Design review of an antibody Fv against a peptidase C39-like protein

The target was a peptidase C39-like domain-containing protein from Phyllobacteriaceae.

Target sequence: MRLVKQLHRHLPDQGIYGDCARTVIACLLDLDPEDVPHAHRELAAGEQQEMHDAFLLDRGILRISIPVQIAEIEKALEWGAYYAKGMPYVLAGTSRTGVNHVVIAHGREIIWDPSLTDAGIIGPCDDGLYWFELLVRPL

Starting Fv, numbered sequentially along each chain: VH: EVQLVESGGGLVQPGGSLRLSCAASGFSFIYARMHWVRQAPGKGLEWVASIRQVVNETYYADSVKGRFTISADTSKNTAYLQMNSLRAEDTAVYYCARSSNTRGFEYWGQGTLVTVSS VL: DIQMTQSPSSLSASVGDRVTITCRASQSIGNYLAWYQQKPGKAPKLLIYSANRLQSGVPSRFSGSRSGTDFTLTISSLQPEDFATYYCQQDLSLPLTFGQGTKVEIK

Predicted starting complex, target first:
């Protein structure tokens, strides 16, 4: 796993769209961030997920995405630690900068935050849910 | 349970050296950010150095840059502060601390006293 | 470097009082602020992170707030165990910097 930072902050008022989602994929797959697709525009609902799922599928990889209704981040990490079975996983929530954000966790700990500002995760996403994601190769 | 235990403090003459240790337990040491924070007698807190082990990056306050070296040994779950060319103004209690995920310095050790005096 | 200025430097209060301590950053730091409590001879203890989030195990009488570059720690009803020195700290950029501290004493 390569640990890399985002190339772009999330500043949509300046036309700059943050690339944390593609960056965590790049980390988990040992890729340069620029090799993972990223949109430089506002995306329709689900469009980013579809773009990344297609990219992963072309590489023989599926993304399992599980929404969980848990208020406290410590309990969300306990849930992830139990179900990830020792694998690193992606945790999505709301960052200190007030936007939805993704980090890489292992066990009960956030081990890598791709943000340029150490934005982290302080609570659920704006839909009220944490999202847990695993990248897997089908048998 | 998270524990941080500092050791290696003592009395040293100006220009001398000391090595502080911070033995850690209760967490995944390799992924942790480890820090040294010092407090001179009767004074406030001053950040000294940080290490991000997973990317092998180290950071230093200007007051100690070139004289102090932070390091870690993952096989021993221990962080170190090598202090060289010590000065009287380095006299302080040195705390080891851990941070993660927006939490600031979430865990602290008990501190170890370093006295630099003729 | 980002300077953190605490006010007041000290205060006297009675058990049950509402206590307010402020911290001002020399430039914008967003919510990248923590509050610590320190008792004599002890290590600091984290109270508040990310400006307004209560650390696990910290009593709910402690709270944090932000207005621009001004940050406030509030103790809604001071208890005997709350007489201590309080520090703010920014964690946006290096060097990580602390306020000079606020000593809360018995009136």
């Amino acid at each position: 796993m390569r640990l890399v930072k985002q190339l772009h902050r999330h500043l949509p008022d300046q036309g700059i769209y943050g690339d944390c989602a593609r960056t965590v994929i790049a980390c988990l797959l040992d890729l340069d961030p620029e090799d993972v697709p990223h949109a430089h525009r506002e995306l329709a609902a689900g469009e980013q997920q579809e773009m990344h799922d297609a990219f992963l599928l072309d590489r023989g990889i599926l993304r399992i995405s599980i929404p969980v209704q848990i208020a406290e981040i410590e309990k969300a990490l306990e849930w992830g630690a139990y179900y990830a079975k020792g694998m690193p996983y992606v945790l999505a929530g709301t960052s200190r900068t007030g936007v939805n954000h993704v980090v890489i966790a292992h066990g009960r700990e956030i081990i890598w935050d791709p943000s340029l500002t150490d934005a982290g995760i302080i609570g659920p996403c704006d839909d009220g849910l944490y999202w847990f994601e695993l990248l897997v190769r089908p048998l | 349970e998270v524990q941080l235990v500092e050791s290696g403090g003592g009395l040293v003459q100006p220009g001398g050296s000391l090595r502080l240790s911070c033995a850690a337990s209760g967490f995944s040491f390799i992924y942790a950010r480890m820090h040294w924070v010092r407090q001179a007698p009767g004074k406030g807190l001053e950040w000294v150095a940080s290490i991000r082990q997973v990317v092998n990056e180290t950071y230093y306050a200007d007051s100690v840059k070139g004289r102090f070296t932070i390091s870690a040994d993952t096989s021993k779950n221990t962080a170190y502060l090598q202090m060289n060319s010590l000065r009287a103004e380095d006299t302080a209690v040195y705390y080891c601390a851990r941070s993660s995920n927006t939490r600031g310095f979430e865990y602290w050790g008990q501190g170890t006293l370093v006295t630099v005096s003729s | 470097d980002i300077q953190m200025t605490q006010s007041p430097s000290s205060l006297s209060a009675s058990v049950g009082d509402r206590v307010t301590i402020t911290c001002r950053a020399s430039q914008s730091i967003g919510n990248y602020l923590a509050w610590y409590q320190q008792k004599p001879g002890k290590a600091p203890k984290l109270l508040i992170y990310s400006a307004n989030r209560l650390q696990s195990g910290v009593p709910s009488r402690f709270s944090g707030s932000r207005s621009g570059t001004d940050f406030t720690l509030t103790i809604s009803s001071l208890q005997p165990e709350d007489f201590a020195t309080y520090y703010c700290q920014q964690d946006l950029s290096l060097p990580l910097t602390f306020g000079q501290g606020t000593k809360v004493e018995i009136k």

All structures and binding effects described here were computed, and none was measured.

The first step, heavy V55W, ranked far lower than the starting design and was dropped. The CDR-H2 valine had rested against target W112, whereas the variant could not be placed reliably on the target. The indole was probably too bulky for this spot.

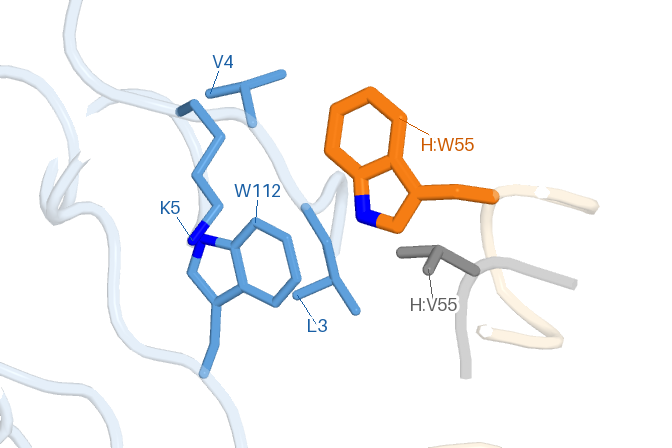
Heavy V55W with target L3, V4, K5 and W112, showing the old side chain in gray, the new one in orange and target residues in blue. Here and below, any dashes link polar atoms that lie close in one sampled model; some don't hold up in repeat predictions, and the text doesn't count them.

Heavy T102P + light N31A scored above the start and became the parent sequence. In CDR-H3, the proline kept the threonine's contacts with target R96 and I122, lost target G120, and added a hydrogen bond from its backbone to R96. Heavy N101 shifted from target I110 and I121 to D118, while light Y32 reached target A119 and light L92 reached target T117. Light position 31 only grazed target R96 before and after. Proline may have stiffened the loop in a useful shape, but neither substitution was tested alone.

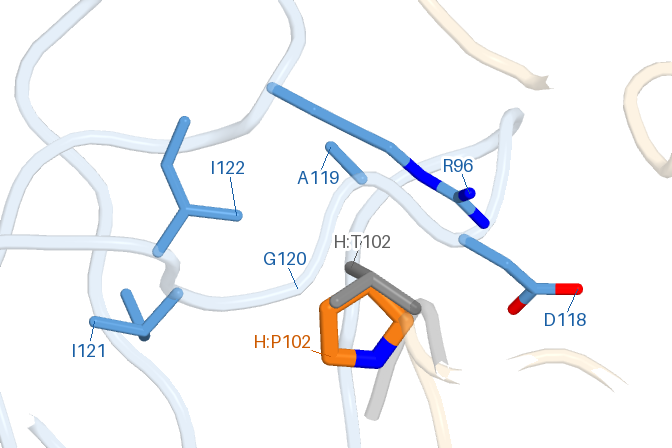
Heavy T102P with target R96 and D118 through I122.

Heavy V55Y + light S50T was predicted to be deleterious and was not kept. The tyrosine still met target W112, touched target L3 and hydrogen-bonded to the target backbone at L3 and V4. The threonine added target I122 to the serine's contact with target R96. However, heavy V54 lost target W112 and light Y32 lost target A119, so the larger side chains may have made their contacts at their neighbors' expense.

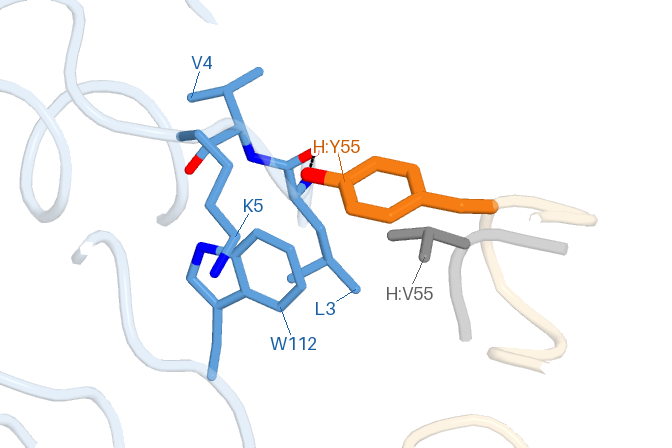
Heavy V55Y with target L3, V4, K5 and W112.

Heavy R52K + light Y32H + light S93G was predicted to be neutral, leaving the parent sequence in place. Like arginine, the lysine formed a salt bridge with target D118 while lying near the positive charge of target K5. The histidine gave up the tyrosine's hydrogen bonds to target T117 for one to target R96, and light A31 gained a backbone hydrogen bond to that arginine. Light position 93 made no lasting contact either way. Gains and losses apparently balanced.

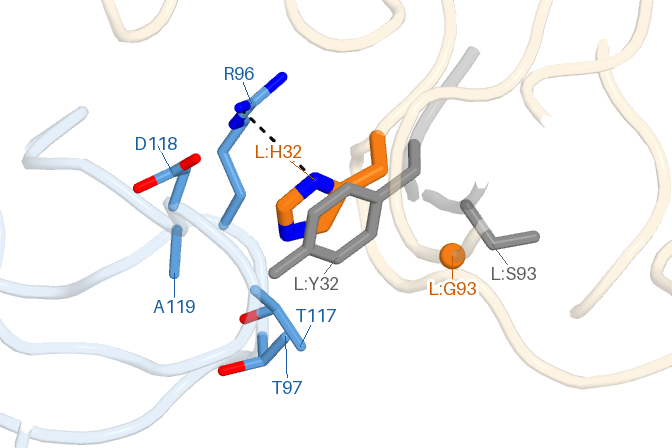
Light Y32H + light S93G with target R96, T97 and T117 through A119.

Light S50I scored far below the parent sequence and was discarded. The small CDR-L2 serine had sat against target R96, and with isoleucine no dependable binding mode emerged. A larger, nonpolar group plausibly crowded the arginine.

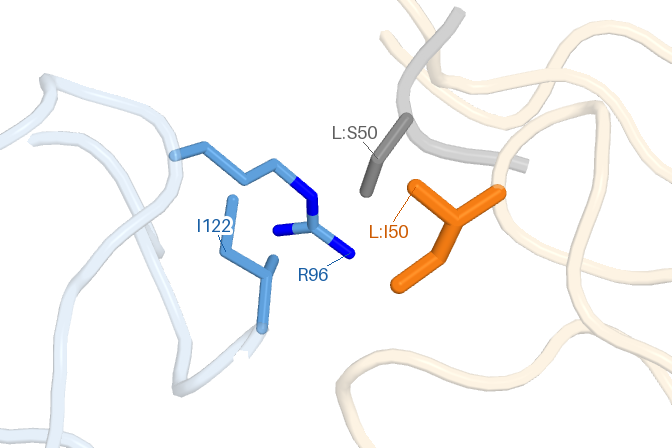
Light S50I with target R96 and I122.

Light R53V ranked about level with the parent sequence and was not adopted. The arginine had leaned on target I122, which the shorter valine scarcely reached. The salt bridge between heavy R52 and target D118 also disappeared, as did contacts from light Y32 to target A119 and from light L92 to target T117. The contacts did not explain why these losses cost so little.

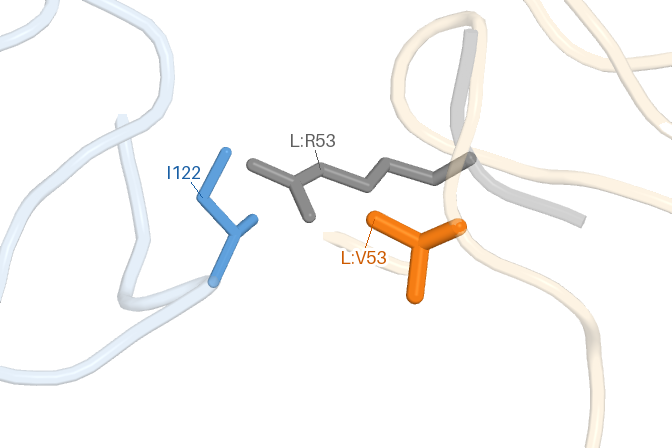
Light R53V with target I122.

Heavy R33N + heavy N101M + light Y32N was predicted to be strongly deleterious and was rejected. In the parent sequence, heavy R33 paired with target D118, heavy N101 hydrogen-bonded to target D113, and light Y32 lay across target R96, T97, T117 and A119. The variant had no trustworthy placement. It had lost a charge, a polar amide and an aromatic ring at these positions, and their separate effects could not be told apart.

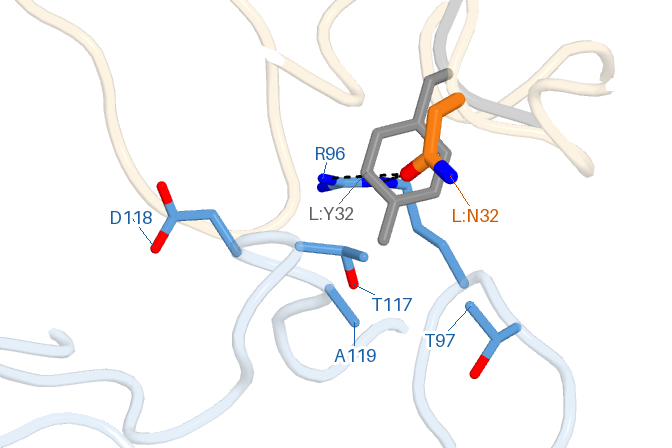
Light Y32N with target R96, T97 and T117 through A119.

With heavy R33D + heavy R103L, the design ranked far lower, and the parent sequence stood. The two arginines had formed salt bridges with target D118 and E74, respectively. Removing both, and putting a carboxylate where it could repel D118, likely explained why no convincing complex was predicted.

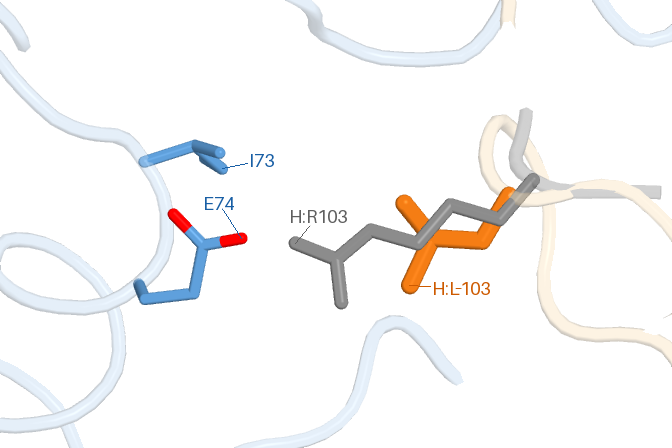
Heavy R103L, laid onto the parent sequence's pose, with target I73 and E74.

Heavy R52F + heavy V55Y scored far below the parent sequence and was set aside. Phenylalanine removed the like charge near target K5, but also the charge that paired with target D118, while tyrosine replaced the compact valine beside target W112. The resulting orientation was uncertain. Two new aromatic rings may have been more than CDR-H2 could fit against this surface.

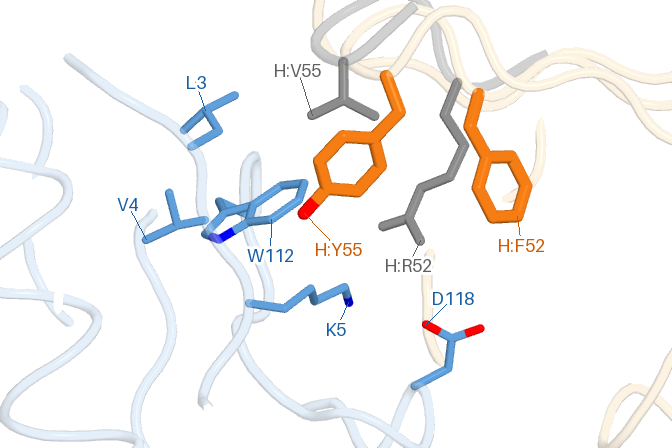
Heavy R52F + heavy V55Y with target L3, V4, K5, W112 and D118.

The step heavy R33S + light D91Y ranked far lower and was not carried forward. Heavy R33 had neutralized target D118, and light D91 in CDR-L3 had done the same for target R96. Neither replacement could form a salt bridge, a likely reason the variant found no well-defined position.

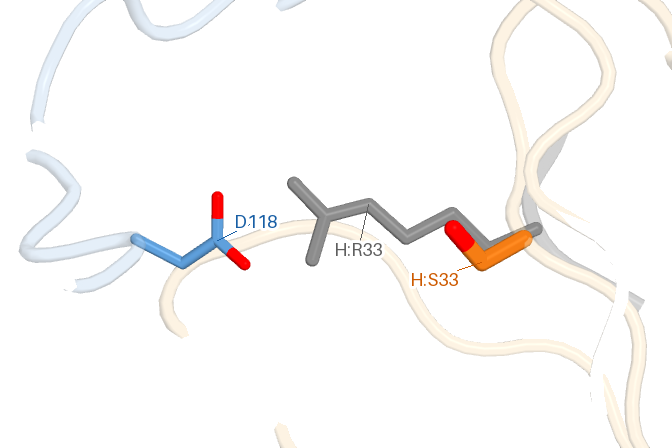
Heavy R33S, laid onto the parent sequence's pose, with target D118.

Light S50R was predicted to be strongly deleterious and was dropped. It put a long, positive side chain where serine had touched target R96, and no reliable complex resulted. Charge repulsion may have contributed, although the earlier result with isoleucine suggested that bulk could be enough.

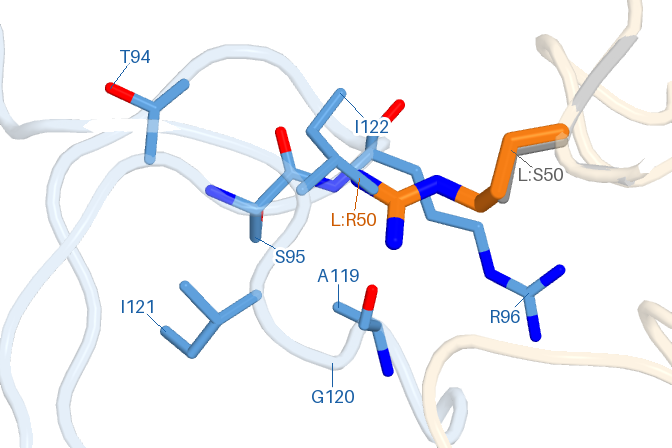
Light S50R, laid onto the parent sequence's pose, with target T94 through R96 and A119 through I122.

Light Y32R + light S50W scored far below the parent sequence, which was retained. Both original residues had bordered target R96, and the tyrosine had also hydrogen-bonded to target T117. The new contacts could not be assigned with confidence, but a positive charge and a large indole both seemed poor neighbors for an already enclosed arginine.

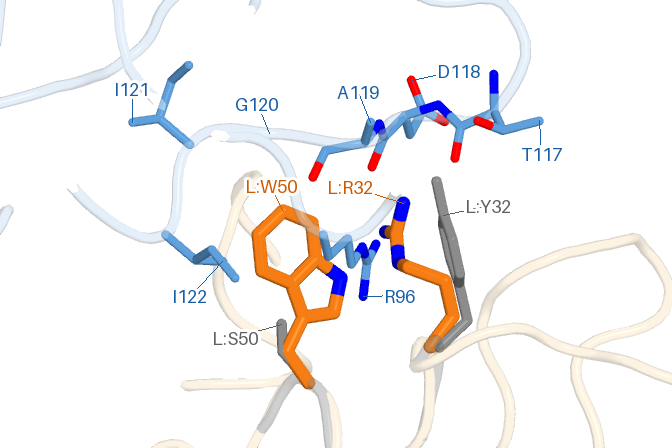
Light Y32R + light S50W, laid onto the parent sequence's pose, with target R96 and T117 through I122.

Light G30Y was predicted to be beneficial and joined heavy T102P + light N31A in the parent sequence. The CDR-L1 glycine had made no persistent contact, whereas the tyrosine lay against target T97. Next door, light A31 settled onto target R96 with a hydrogen bond between their backbones. The gain belonged to this one substitution, which seemingly both widened the interface and seated the loop more closely.

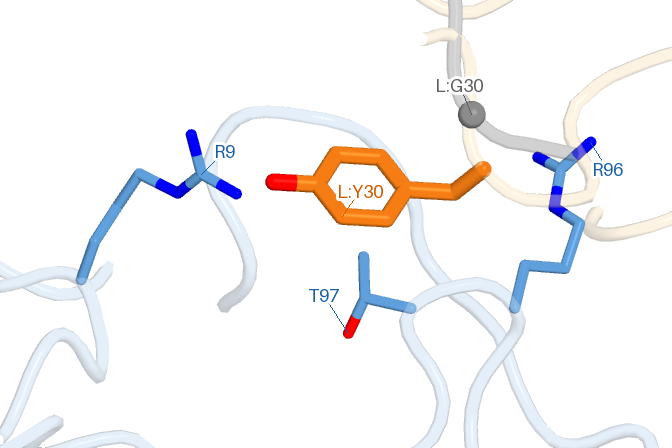
Light G30Y with target R9, R96 and T97.

Heavy Y31I + light Y32R + light D91E ranked far lower than the updated parent sequence and was rejected. Heavy Y31 had covered target I111, light Y32 had hydrogen-bonded to target T117 and A119, and light D91 had paired with target R96. The variant could not be positioned with any certainty. Glutamate preserved the charge, but its extra length, the lost rings or the arginine beside target R96 could each have been responsible.

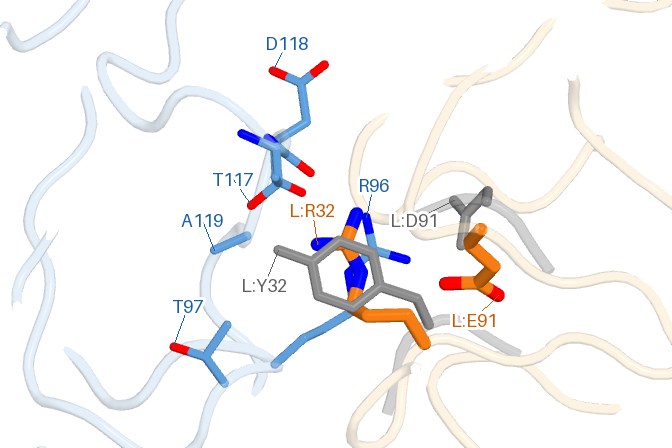
Light Y32R + light D91E, laid onto the parent sequence's pose, with target R96, T97 and T117 through A119.

Heavy V55T + heavy N101I + light L92Y scored above the parent sequence and replaced it. The threonine, close to valine in size, stayed against target W112 but lost target L3, and heavy R52 now touched W112 too. The isoleucine traded hydrogen bonds with target D113 and G120 for close contact with target I110 and D113, while remaining against target D118. The tyrosine kept the leucine's contact with target T117 and added a hydrogen bond to target R9. That bond or the fuller CDR-H3 packing may have helped, but no substitution was isolated.

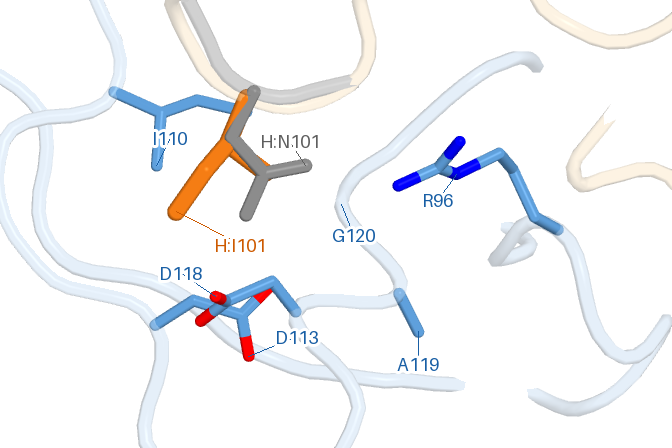
Heavy N101I with target R96, I110, D113 and D118 through G120.

The best design carried heavy V55T + heavy N101I + heavy T102P + light G30Y + light N31A + light L92Y. It ranked far higher than the start, and its interface was predicted with moderate confidence.

Final sequence: VH: EVQLVESGGGLVQPGGSLRLSCAASGFSFIYARMHWVRQAPGKGLEWVASIRQVTNETYYADSVKGRFTISADTSKNTAYLQMNSLRAEDTAVYYCARSSIPRGFEYWGQGTLVTVSS VL: DIQMTQSPSSLSASVGDRVTITCRASQSIYAYLAWYQQKPGKAPKLLIYSANRLQSGVPSRFSGSRSGTDFTLTISSLQPEDFATYYCQQDYSLPLTFGQGTKVEIK

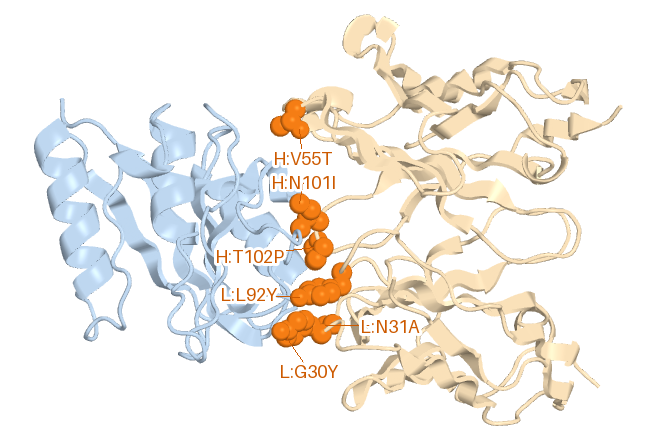
The final complex, with the target in pale blue, the binder in pale orange and side chains that differ from the start as orange spheres.

Overall, the predictions favored a binder that surrounded target R96 with an aspartate at light 91, a small serine at light 50, a ring at light 32, and backbone hydrogen bonds from heavy P102 and light A31. They favored keeping arginines at heavy 33 and 103, opposite target D118 and E74, and a positive residue at heavy 52, although these positions were changed only in combinations. Tyrosine at light 30, against target T97, was the one benefit shown in isolation. The best design also had a compact side chain at heavy 55 beside target W112, isoleucine at heavy 101 against target I110, and tyrosine at light 92 reaching target R9. The predictions disfavored bulk at light 50, aromatic rings at heavy 55, and combinations that put arginine at light 32 or removed the charged partners of target D118, E74 and R96.